# Substitutions in a nanobody directed at a DUF866 domain-containing protein

Target, a eukaryotic DUF866 domain-containing protein: MVVIQLRMKADLENVDSIEIPAGHTWVLDVKQAAGEEVRERVTVSESETQDIPNSRGTANFVVRWDGSKQAATLNVQDVKKVTRRTYTAEDSGKFVSIVAFECRGLEPVRWYPADGYIVKSKRATFKDADLSEDWAEYDQDANLSLGIYNVEWQFQVSR

Starting binder, a 122-residue nanobody (VHH): QVQLVESGGGSAQPGGSLRLSCAVSGSTFSGDLSGWFRQAPGKQRELVARIGSDGTPLNYADSVKGRFTISRDNGWNTVYLQSNSLKPEDSAVYYCNVFDLRSDTKRYKAYWGQGTQVTVSS

Folding the sequences together gives this model.
Amino acid sequence: MVVIQLRMKADLENVDSIEIPAGHTWVLDVKQAAGEEVRERVTVSESETQDIPNSRGTANFVVRWDGSKQAATLNVQDVKKVTRRTYTAEDSGKFVSIVAFECRGLEPVRWYPADGYIVKSKRATFKDADLSEDWAEYDQDANLSLGIYNVEWQFQVSR
Amino acid sequence: QVQLVESGGGSAQPGGSLRLSCAVSGSTFSGDLSGWFRQAPGKQRELVARIGSDGTPLNYADSVKGRFTISRDNGWNTVYLQSNSLKPEDSAVYYCNVFDLRSDTKRYKAYWGQGTQVTVSS
Repeated sequence: MVVIQLRMKADLENVDSIEIPAGHTWVLDVKQAAGEEVRERVTVSESETQDIPNSRGTANFVVRWDGSKQAATLNVQDVKKVTRRTYTAEDSGKFVSIVAFECRGLEPVRWYPADGYIVKSKRATFKDADLSEDWAEYDQDANLSLGIYNVEWQFQVSR
Repeated sequence: QVQLVESGGGSAQPGGSLRLSCAVSGSTFSGDLSGWFRQAPGKQRELVARIGSDGTPLNYADSVKGRFTISRDNGWNTVYLQSNSLKPEDSAVYYCNVFDLRSDTKRYKAYWGQGTQVTVSS
């Protein structure tokens, strides 16, 4: 069992925060921890669970690798004092751990930001923001351009 | 497809001036928001100036107010940054940026140039 942090970095123009709501669906590539098999663009909903084969347990995501008798699992979690579901203007240009994944028999290797984010400026809130590409808006009343650019990610093993 | 090409970078002495240009192609340019960003080594990319489609400057970074002037010429599809009273801390790669309002999605799409180096000797 390994806990892996997802760290996010972005450049912000006139954006106060990017918030990741509870129940978010994460889009990831996962690989077999002790092998070469990869599943691309798997979706992991924090609000849903799947039964683990031959077990009374559940996980947010379950996969059985070819040739493996035991299923691999991934669970979404927050780590107190380590992860934050908010990326702020003060964070701009820096990596922040936004969530963690408890992994057994697999590891995440790519994050697709996708949509579902809440973006806040001084005067407006944008729900269901899509960060798959650069995100841009114009606040005409304030004569301000808003932007989220160059989203980067990295995975870091927690001890 | 929108393409941005920056020019006018180079070396300057402190107190000197440079005029940066950004040629925009593949866009209806006059409907777009344009801007200049800069990035020094080891630093985050920062907004320098932004200009509206009507040629009205919208915003300047505090560090360049009174020294830099953004402008645009829709006839030549070009955005300019007149950079006066240059300081060593202005040394960076300068990037042109355009917000292109897409009629099919009704969303802005951001485009970036490849950058032009500005070096102000210390």

The site lies mainly on target strands carrying E13, A136 to Y138, S145 and Y149, beside an acidic loop containing E133 and D134. In the starting binder, L33 of CDR1 rests against target Y138, while R50 of CDR2 forms a salt bridge with target E13 and a hydrogen bond to S145. In CDR3, F99 covers target A136, S145 and Y149, and Y108 lies along target A136, E137 and Y138. From the framework, L47 meets target E13, F37 and W112 meet target Y149, and W112 also hydrogen-bonds to target D134.

All structures and binding effects are computational predictions, with no experimental measurements behind them. Numbering is sequential along each chain and follows no antibody scheme. Each mutant is built from and compared with the reference, the best binder so far.

## L33I, N59I and F99Q

It would seem that L33I, N59I and F99Q leave predicted affinity far lower, with no reliable binding pose. Glutamine puts a polar amide where binder F99 covered target A136, S145 and Y149, and isoleucine reshapes the contact with target Y138. Binder N59 had no stable partner. The three effects cannot be separated.

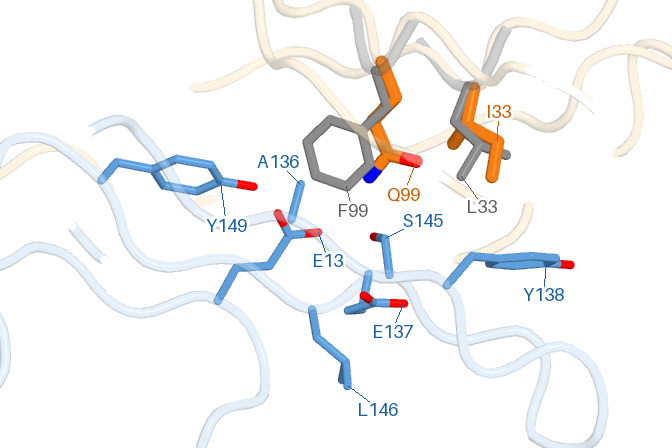
F99Q and L33I are overlaid on the reference pose near target A136, Y138, S145 and Y149, with old side chains gray, new ones orange and target residues blue. Here and below, any dashes link polar atoms that lie close in one sampled model; the text counts only contacts that most of the models share.

## Y108V

With Y108V, interaction with the target is predicted to be strongly disfavoured, and the mutant cannot be placed with confidence. Valine is short and branched near the backbone, so it probably cannot span target A136, E137 and Y138 as the flat tyrosine ring does.

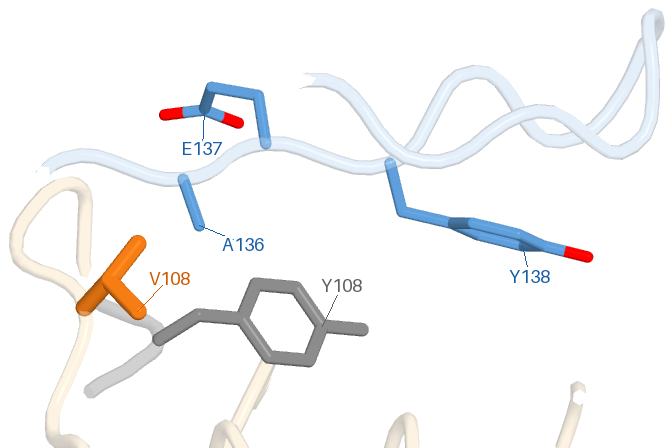
Y108V is shown beside target A136, E137 and Y138.

## L33A, R107A and Y108L

When introduced together, L33A, R107A and Y108L severely impair modelled binding, leaving the pose uncertain. Binder R107 only grazed target D130, whereas L33 and Y108 both leaned on target Y138. Shrinking both partners of that tyrosine is a plausible cause, though no substitution is isolated.

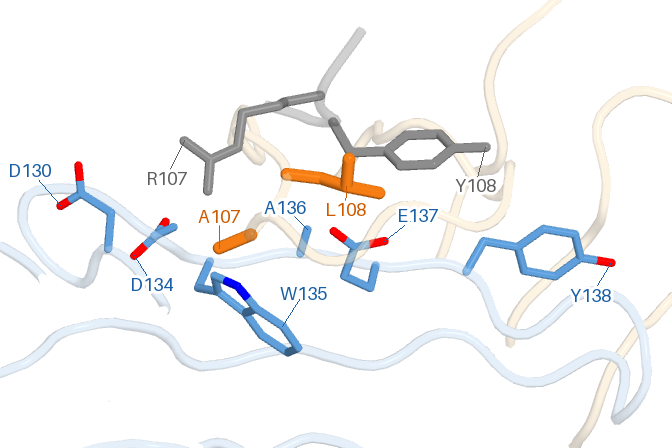
Y108L and R107A are overlaid on the reference pose near target D130, A136, E137 and Y138.

## R50D, L58I and F99L

What R50D, L58I and F99L produce is much weaker predicted binding, without a dependable pose. Aspartate puts a negative charge where binder R50 paired with target E13, which could turn attraction into repulsion. Removing the binder's F99 ring may add to the loss, while L58 had only marginal contact with target Y138 and N143.

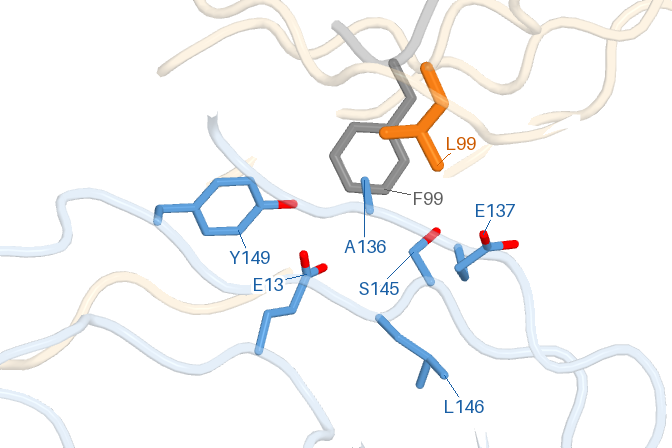
F99L is shown with target A136, S145, L146 and Y149.

## L33F, N59R and Y108L

L33F, N59R and Y108L yield a binder expected to grip the target far less firmly than the reference. No trustworthy pose emerges. The mutant enlarges one partner of target Y138 and adds a charge at binder position 59. It also removes the binder's Y108 ring, a reasonable suspect given Y108V, so it says little about the other substitutions.

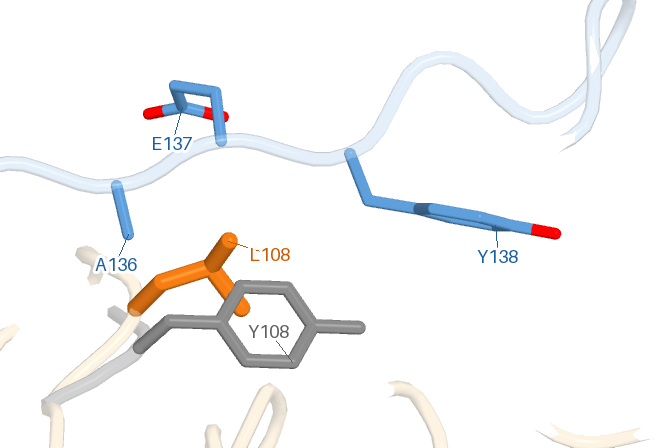
Y108L is shown against target A136, E137 and Y138.

## A110M

A110M appears to lower predicted affinity. Binder A110, in CDR3, only brushed target D134 and Y149, whereas methionine settles against A136 and Y149. Binder R50 also gains a hydrogen bond to target Y149, but binder F99 and W112 both lose their packing against that ring. The longer side chain may displace contacts worth more than those it adds.

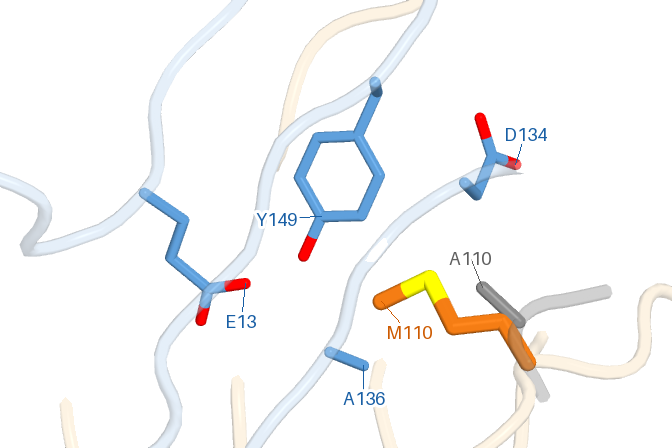
A110M is shown among target E13, D134, A136 and Y149.

## R50Y

In the R50Y mutant, the computed interaction is heavily disfavoured, and no well-defined complex results. Tyrosine can form hydrogen bonds but has no positive charge to pair with target E13. This single substitution suggests that the site depends on the charge, reach or hydrogen-bonding geometry of arginine.

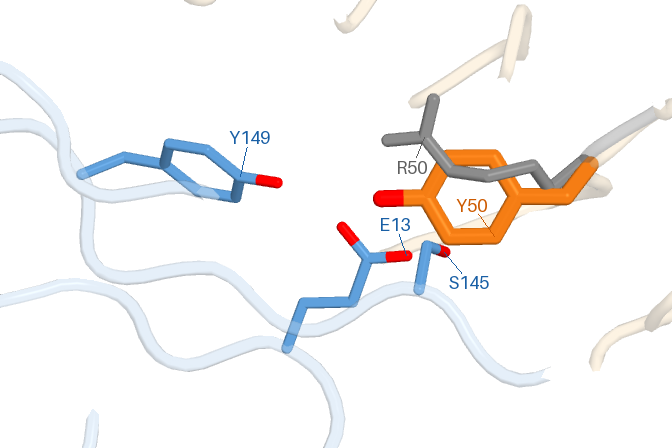
R50Y is overlaid on the reference pose beside target E13, S145 and Y149.

## G52K

When introduced into this binder, G52K improves predicted binding. Glycine at this CDR2 position had no lasting contact, while lysine lightly touches target Y138 and N143. Binder L47 meanwhile loses its packing against target E13. These small changes do not readily explain the gain, which might instead reflect a less flexible loop. The mutant becomes the reference.

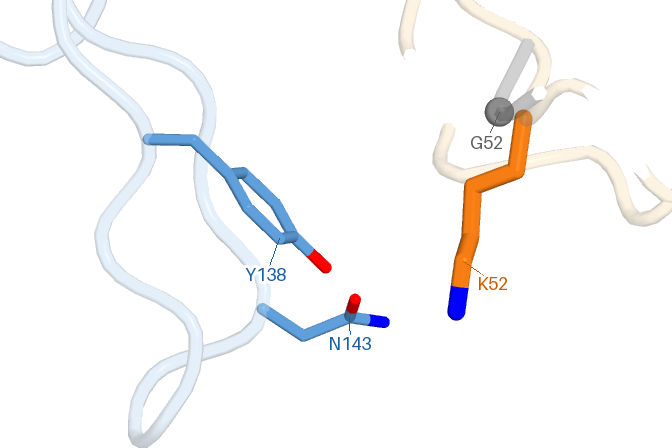
G52K is shown near target Y138 and N143.

## L33F, F99I and L101W

The modelled result of L33F, F99I and L101W is tighter binding. Binder F33 keeps the contact with target Y138 and extends to S145. Binder I99 retains only target A136, where the reference's F99 also reached S145, L146 and Y149. Neither residue at binder position 101 steadily engages the target.

Elsewhere, binder L47 regains target E13, Q44 loses a hydrogen bond to target S92, and R50 stops packing against target S145. Moving aromatic bulk from CDR3 position 99 to CDR1 may suit this surface, but no substitution can be credited alone. All three join G52K in the new reference.

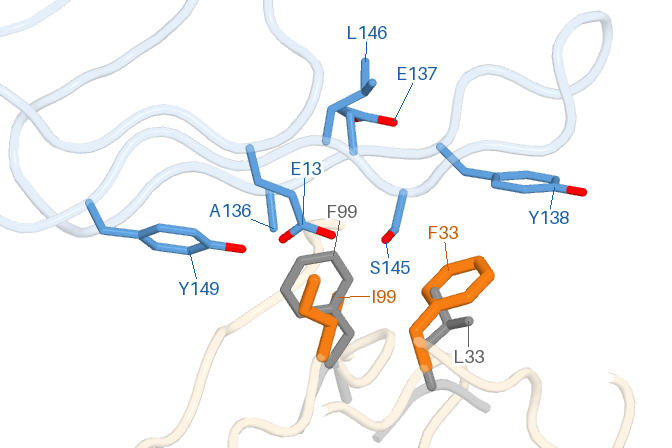
F99I and L33F are shown with target A136, Y138, S145, L146 and Y149.

## Y108S

Y108S gives a binder predicted to hold the target much less firmly than the reference. Serine merely skims target D134 and A136, giving up the broad contact along A136, E137 and Y138. New packing of binder Q44, N59 and A110 against target S92, L144 and D134, respectively, apparently fails to compensate. A hydroxyl without the ring seems insufficient.

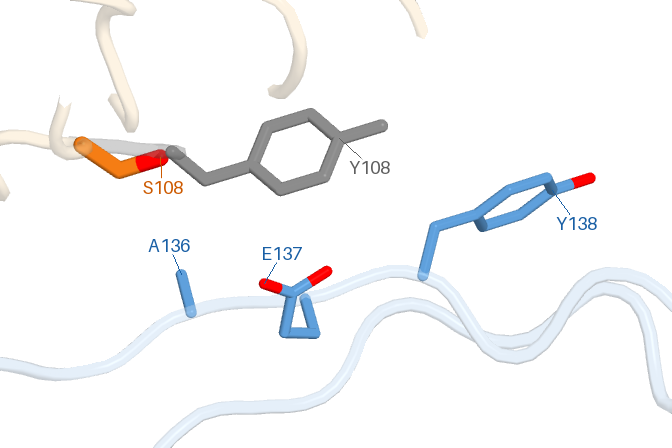
Y108S is shown beside target A136, E137 and Y138.

## R50Y, L58S and Y108I

It would seem that R50Y, L58S and Y108I leave computed affinity far lower, with the binding mode unresolved. In the reference, binder R50 links target E13, S145 and Y149, L58 rests on target N143, and Y108 covers target A136 to Y138. R50Y was already damaging alone in the starting binder and could suffice to explain this loss.

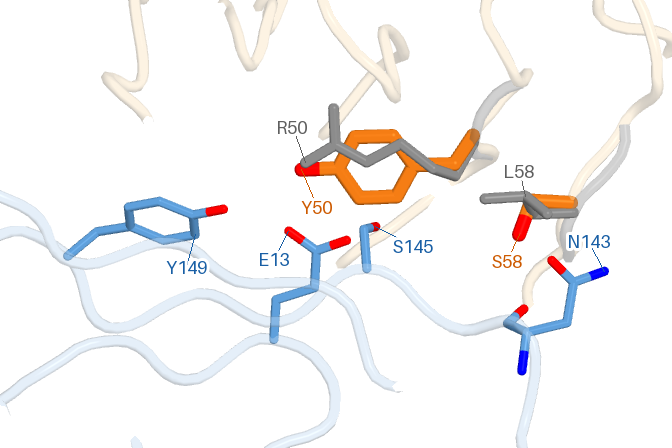
R50Y and L58S are overlaid on the reference pose near target E13, N143, S145 and Y149.

## G31I, F33L and W101Y

With G31I, F33L and W101Y, interaction is expected to be disfavoured. Leucine at binder position 33 still meets target Y138 and S145, and binder Q44 gains packing against target S92. Binder positions 31 and 101 have no stable contact before or after. The contacts leave the decline unexplained, although a smaller packing surface or altered loop shape could contribute.

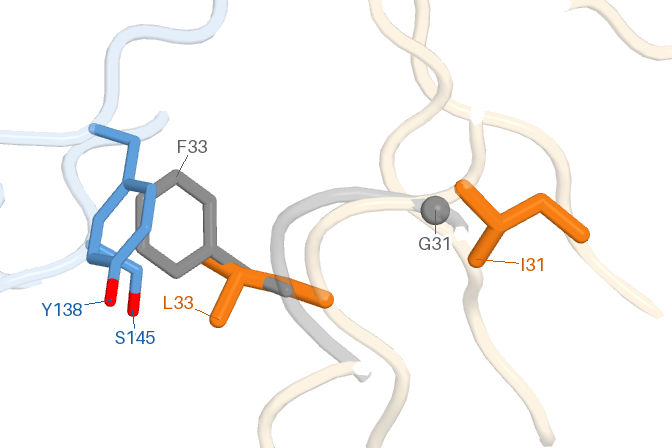
F33L and G31I are shown with target Y138 and S145.

## R50H, K52F and L58Y

Introducing R50H, K52F and L58Y greatly impairs predicted binding and leaves no credible pose. Histidine is shorter than arginine and mostly neutral, making it an unlikely salt-bridge partner for target E13. The other two rings may crowd CDR2 near target Y138 and N143, but their separate effects are unknown.

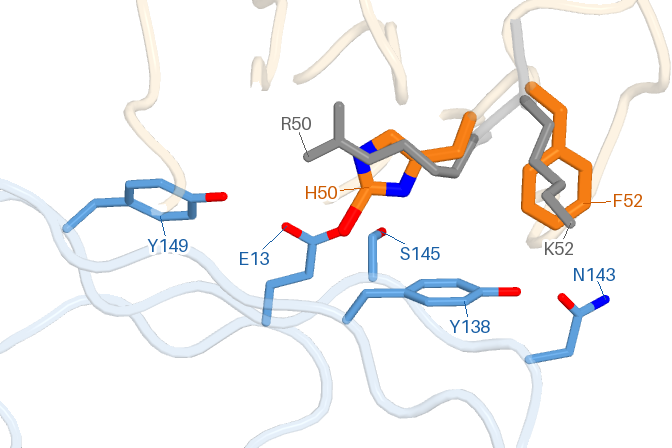
R50H and K52F are shown with target E13, Y138, N143, S145 and Y149.

## R107K

What R107K produces is essentially unaltered predicted binding. Lysine forms a salt bridge with target D130, which arginine only grazed. An ion pair at the edge of an interface may barely repay the cost of shedding water and fixing flexible side chains. The reference keeps R107.

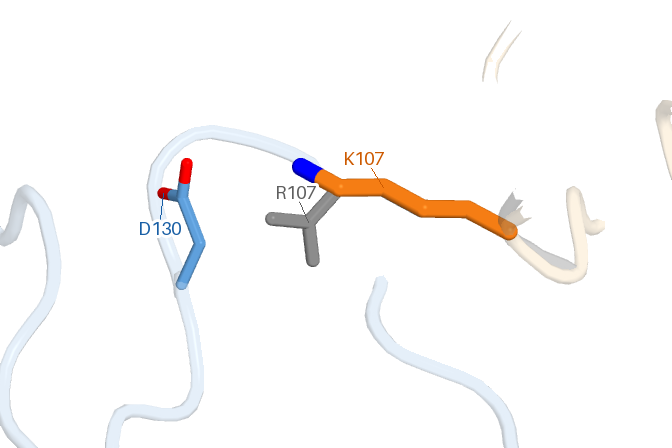
R107K is shown next to target D130.

## K52G, Y108A and K109L

K52G, Y108A and K109L yield a binder whose modelled grip is far weaker than that of the reference. Glycine undoes the earlier favourable G52K, alanine keeps target A136 but loses E137 and Y138, and leucine reduces a salt bridge with target E133 to a glancing touch. Each loss could matter. Binder N59 and A110 gain packing against target L144 and D134, as with Y108S, again without restoring predicted affinity.

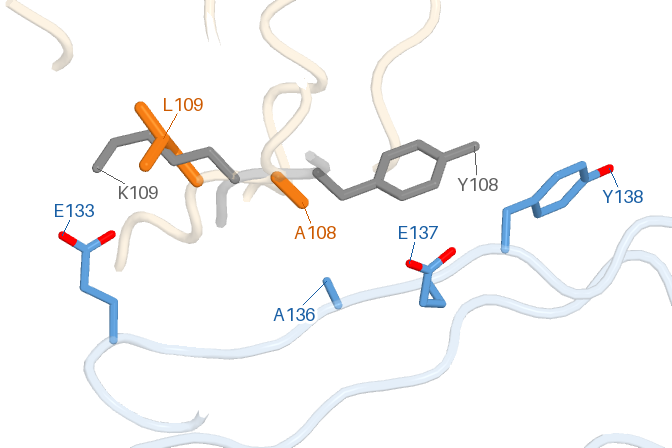
Y108A and K109L are shown with target E133, A136, E137 and Y138.

## F33L, N59D and I99P

F33L, N59D and I99P appear to reduce predicted affinity sharply, and the complex is poorly defined. Proline lacks a backbone amide hydrogen and could distort the base of CDR3, where binder I99 met target A136. The mutant also loses a ring against target Y138 and S145 and adds negative charge near target N14 and L144, so the cause remains ambiguous.

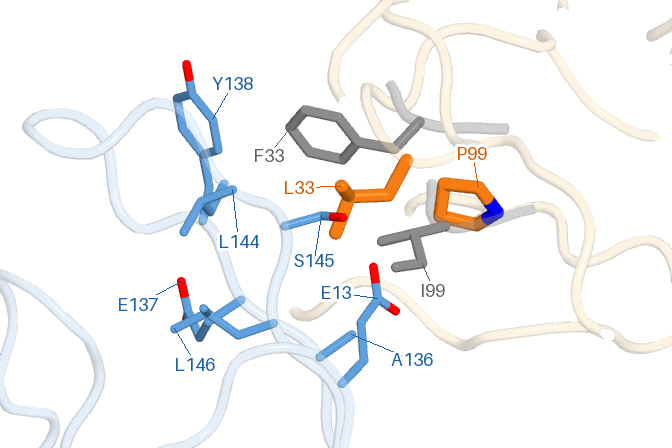
F33L and I99P are overlaid on the reference pose near target A136, Y138 and S145.

## R50V, L58M and Y108E

With R50V, L58M and Y108E, the modelled interaction is strongly disfavoured, and no convincing pose is found. Valine cannot supply arginine's polar bonds to target E13, S145 and Y149, while glutamate replaces a ring with a charge that target E137 may repel. Any effect of methionine near target N143 is obscured by these changes.

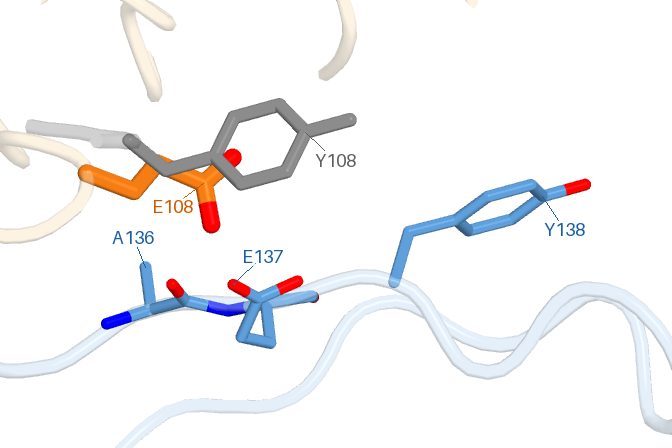
Y108E is overlaid on the reference pose beside target A136, E137 and Y138.

## R50K, I99T and A110R

When combined in this binder, R50K, I99T and A110R severely impair computed binding, leaving its placement in doubt. Lysine preserves the charge facing target E13 but may not reproduce arginine's hydrogen bonds. Threonine adds polarity against target A136, and the new arginine adds bulk beside target Y149, where methionine was already unfavourable. Whether R50K would be tolerated alone remains open.

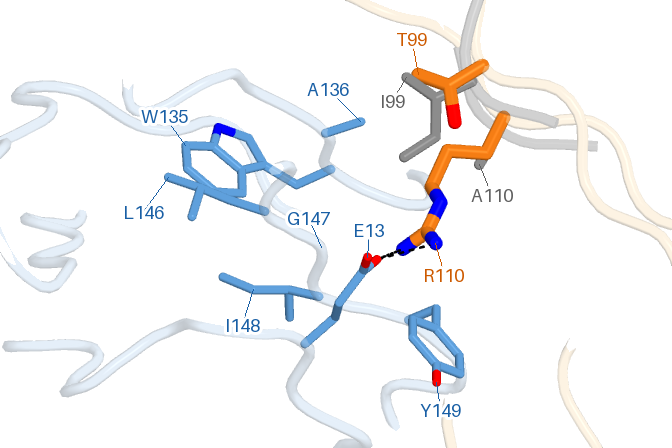
A110R and I99T are shown with target E13, A136, L146 and Y149.

## The design carrying L33F, G52K, F99I and L101W

The best design overall combines G52K with L33F, F99I and L101W. It is predicted to bind far better than the starting nanobody, and its interface is modelled with confidence.

Final sequence: QVQLVESGGGSAQPGGSLRLSCAVSGSTFSGDFSGWFRQAPGKQRELVARIKSDGTPLNYADSVKGRFTISRDNGWNTVYLQSNSLKPEDSAVYYCNVIDWRSDTKRYKAYWGQGTQVTVSS

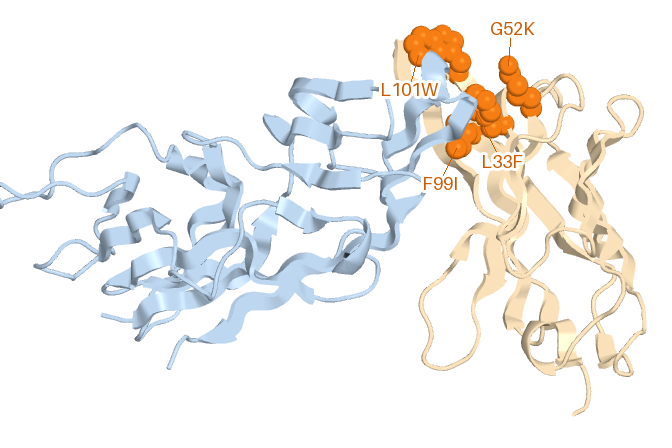
The whole complex is shown with the target pale blue, the binder pale orange and the side chains that differ from the start as orange spheres.

## What the predictions favour against this target

The clearest preferences are at binder positions 50 and 108. The predictions favour arginine at 50, pairing with target E13 and hydrogen-bonding to S145 and Y149, and tyrosine at 108, lying across target A136, E137 and Y138. Every mutant that changes either fares far worse, including the single substitutions R50Y, Y108V and Y108S. Other aromatic residues at 108 are untested.

Around these anchors, the binder does better with lysine than glycine at 52. Binder F33, against target Y138 and S145, and I99, against target A136, are favoured as a set with W101, which has no stable target contact. Alanine is preferred to methionine at binder position 110, probably because it leaves room around target Y149.

The rest of the modelled interface is not tested residue by residue. Binder L58 rests on target N143, and binder K109 pairs with target E133. In the framework, F37, L47 and W112 together cover target E13 and Y149, with W112 also hydrogen-bonding to target D134.

The predictions argue against replacing binder R50, putting small, aliphatic or acidic residues at 108, or adding bulk at 110. Polar residues and proline at binder position 99 are also suspect, though seen only in combinations. An added contact does not by itself raise predicted affinity, and the favoured designs keep the arginine and tyrosine anchors while adjusting the side chains around them.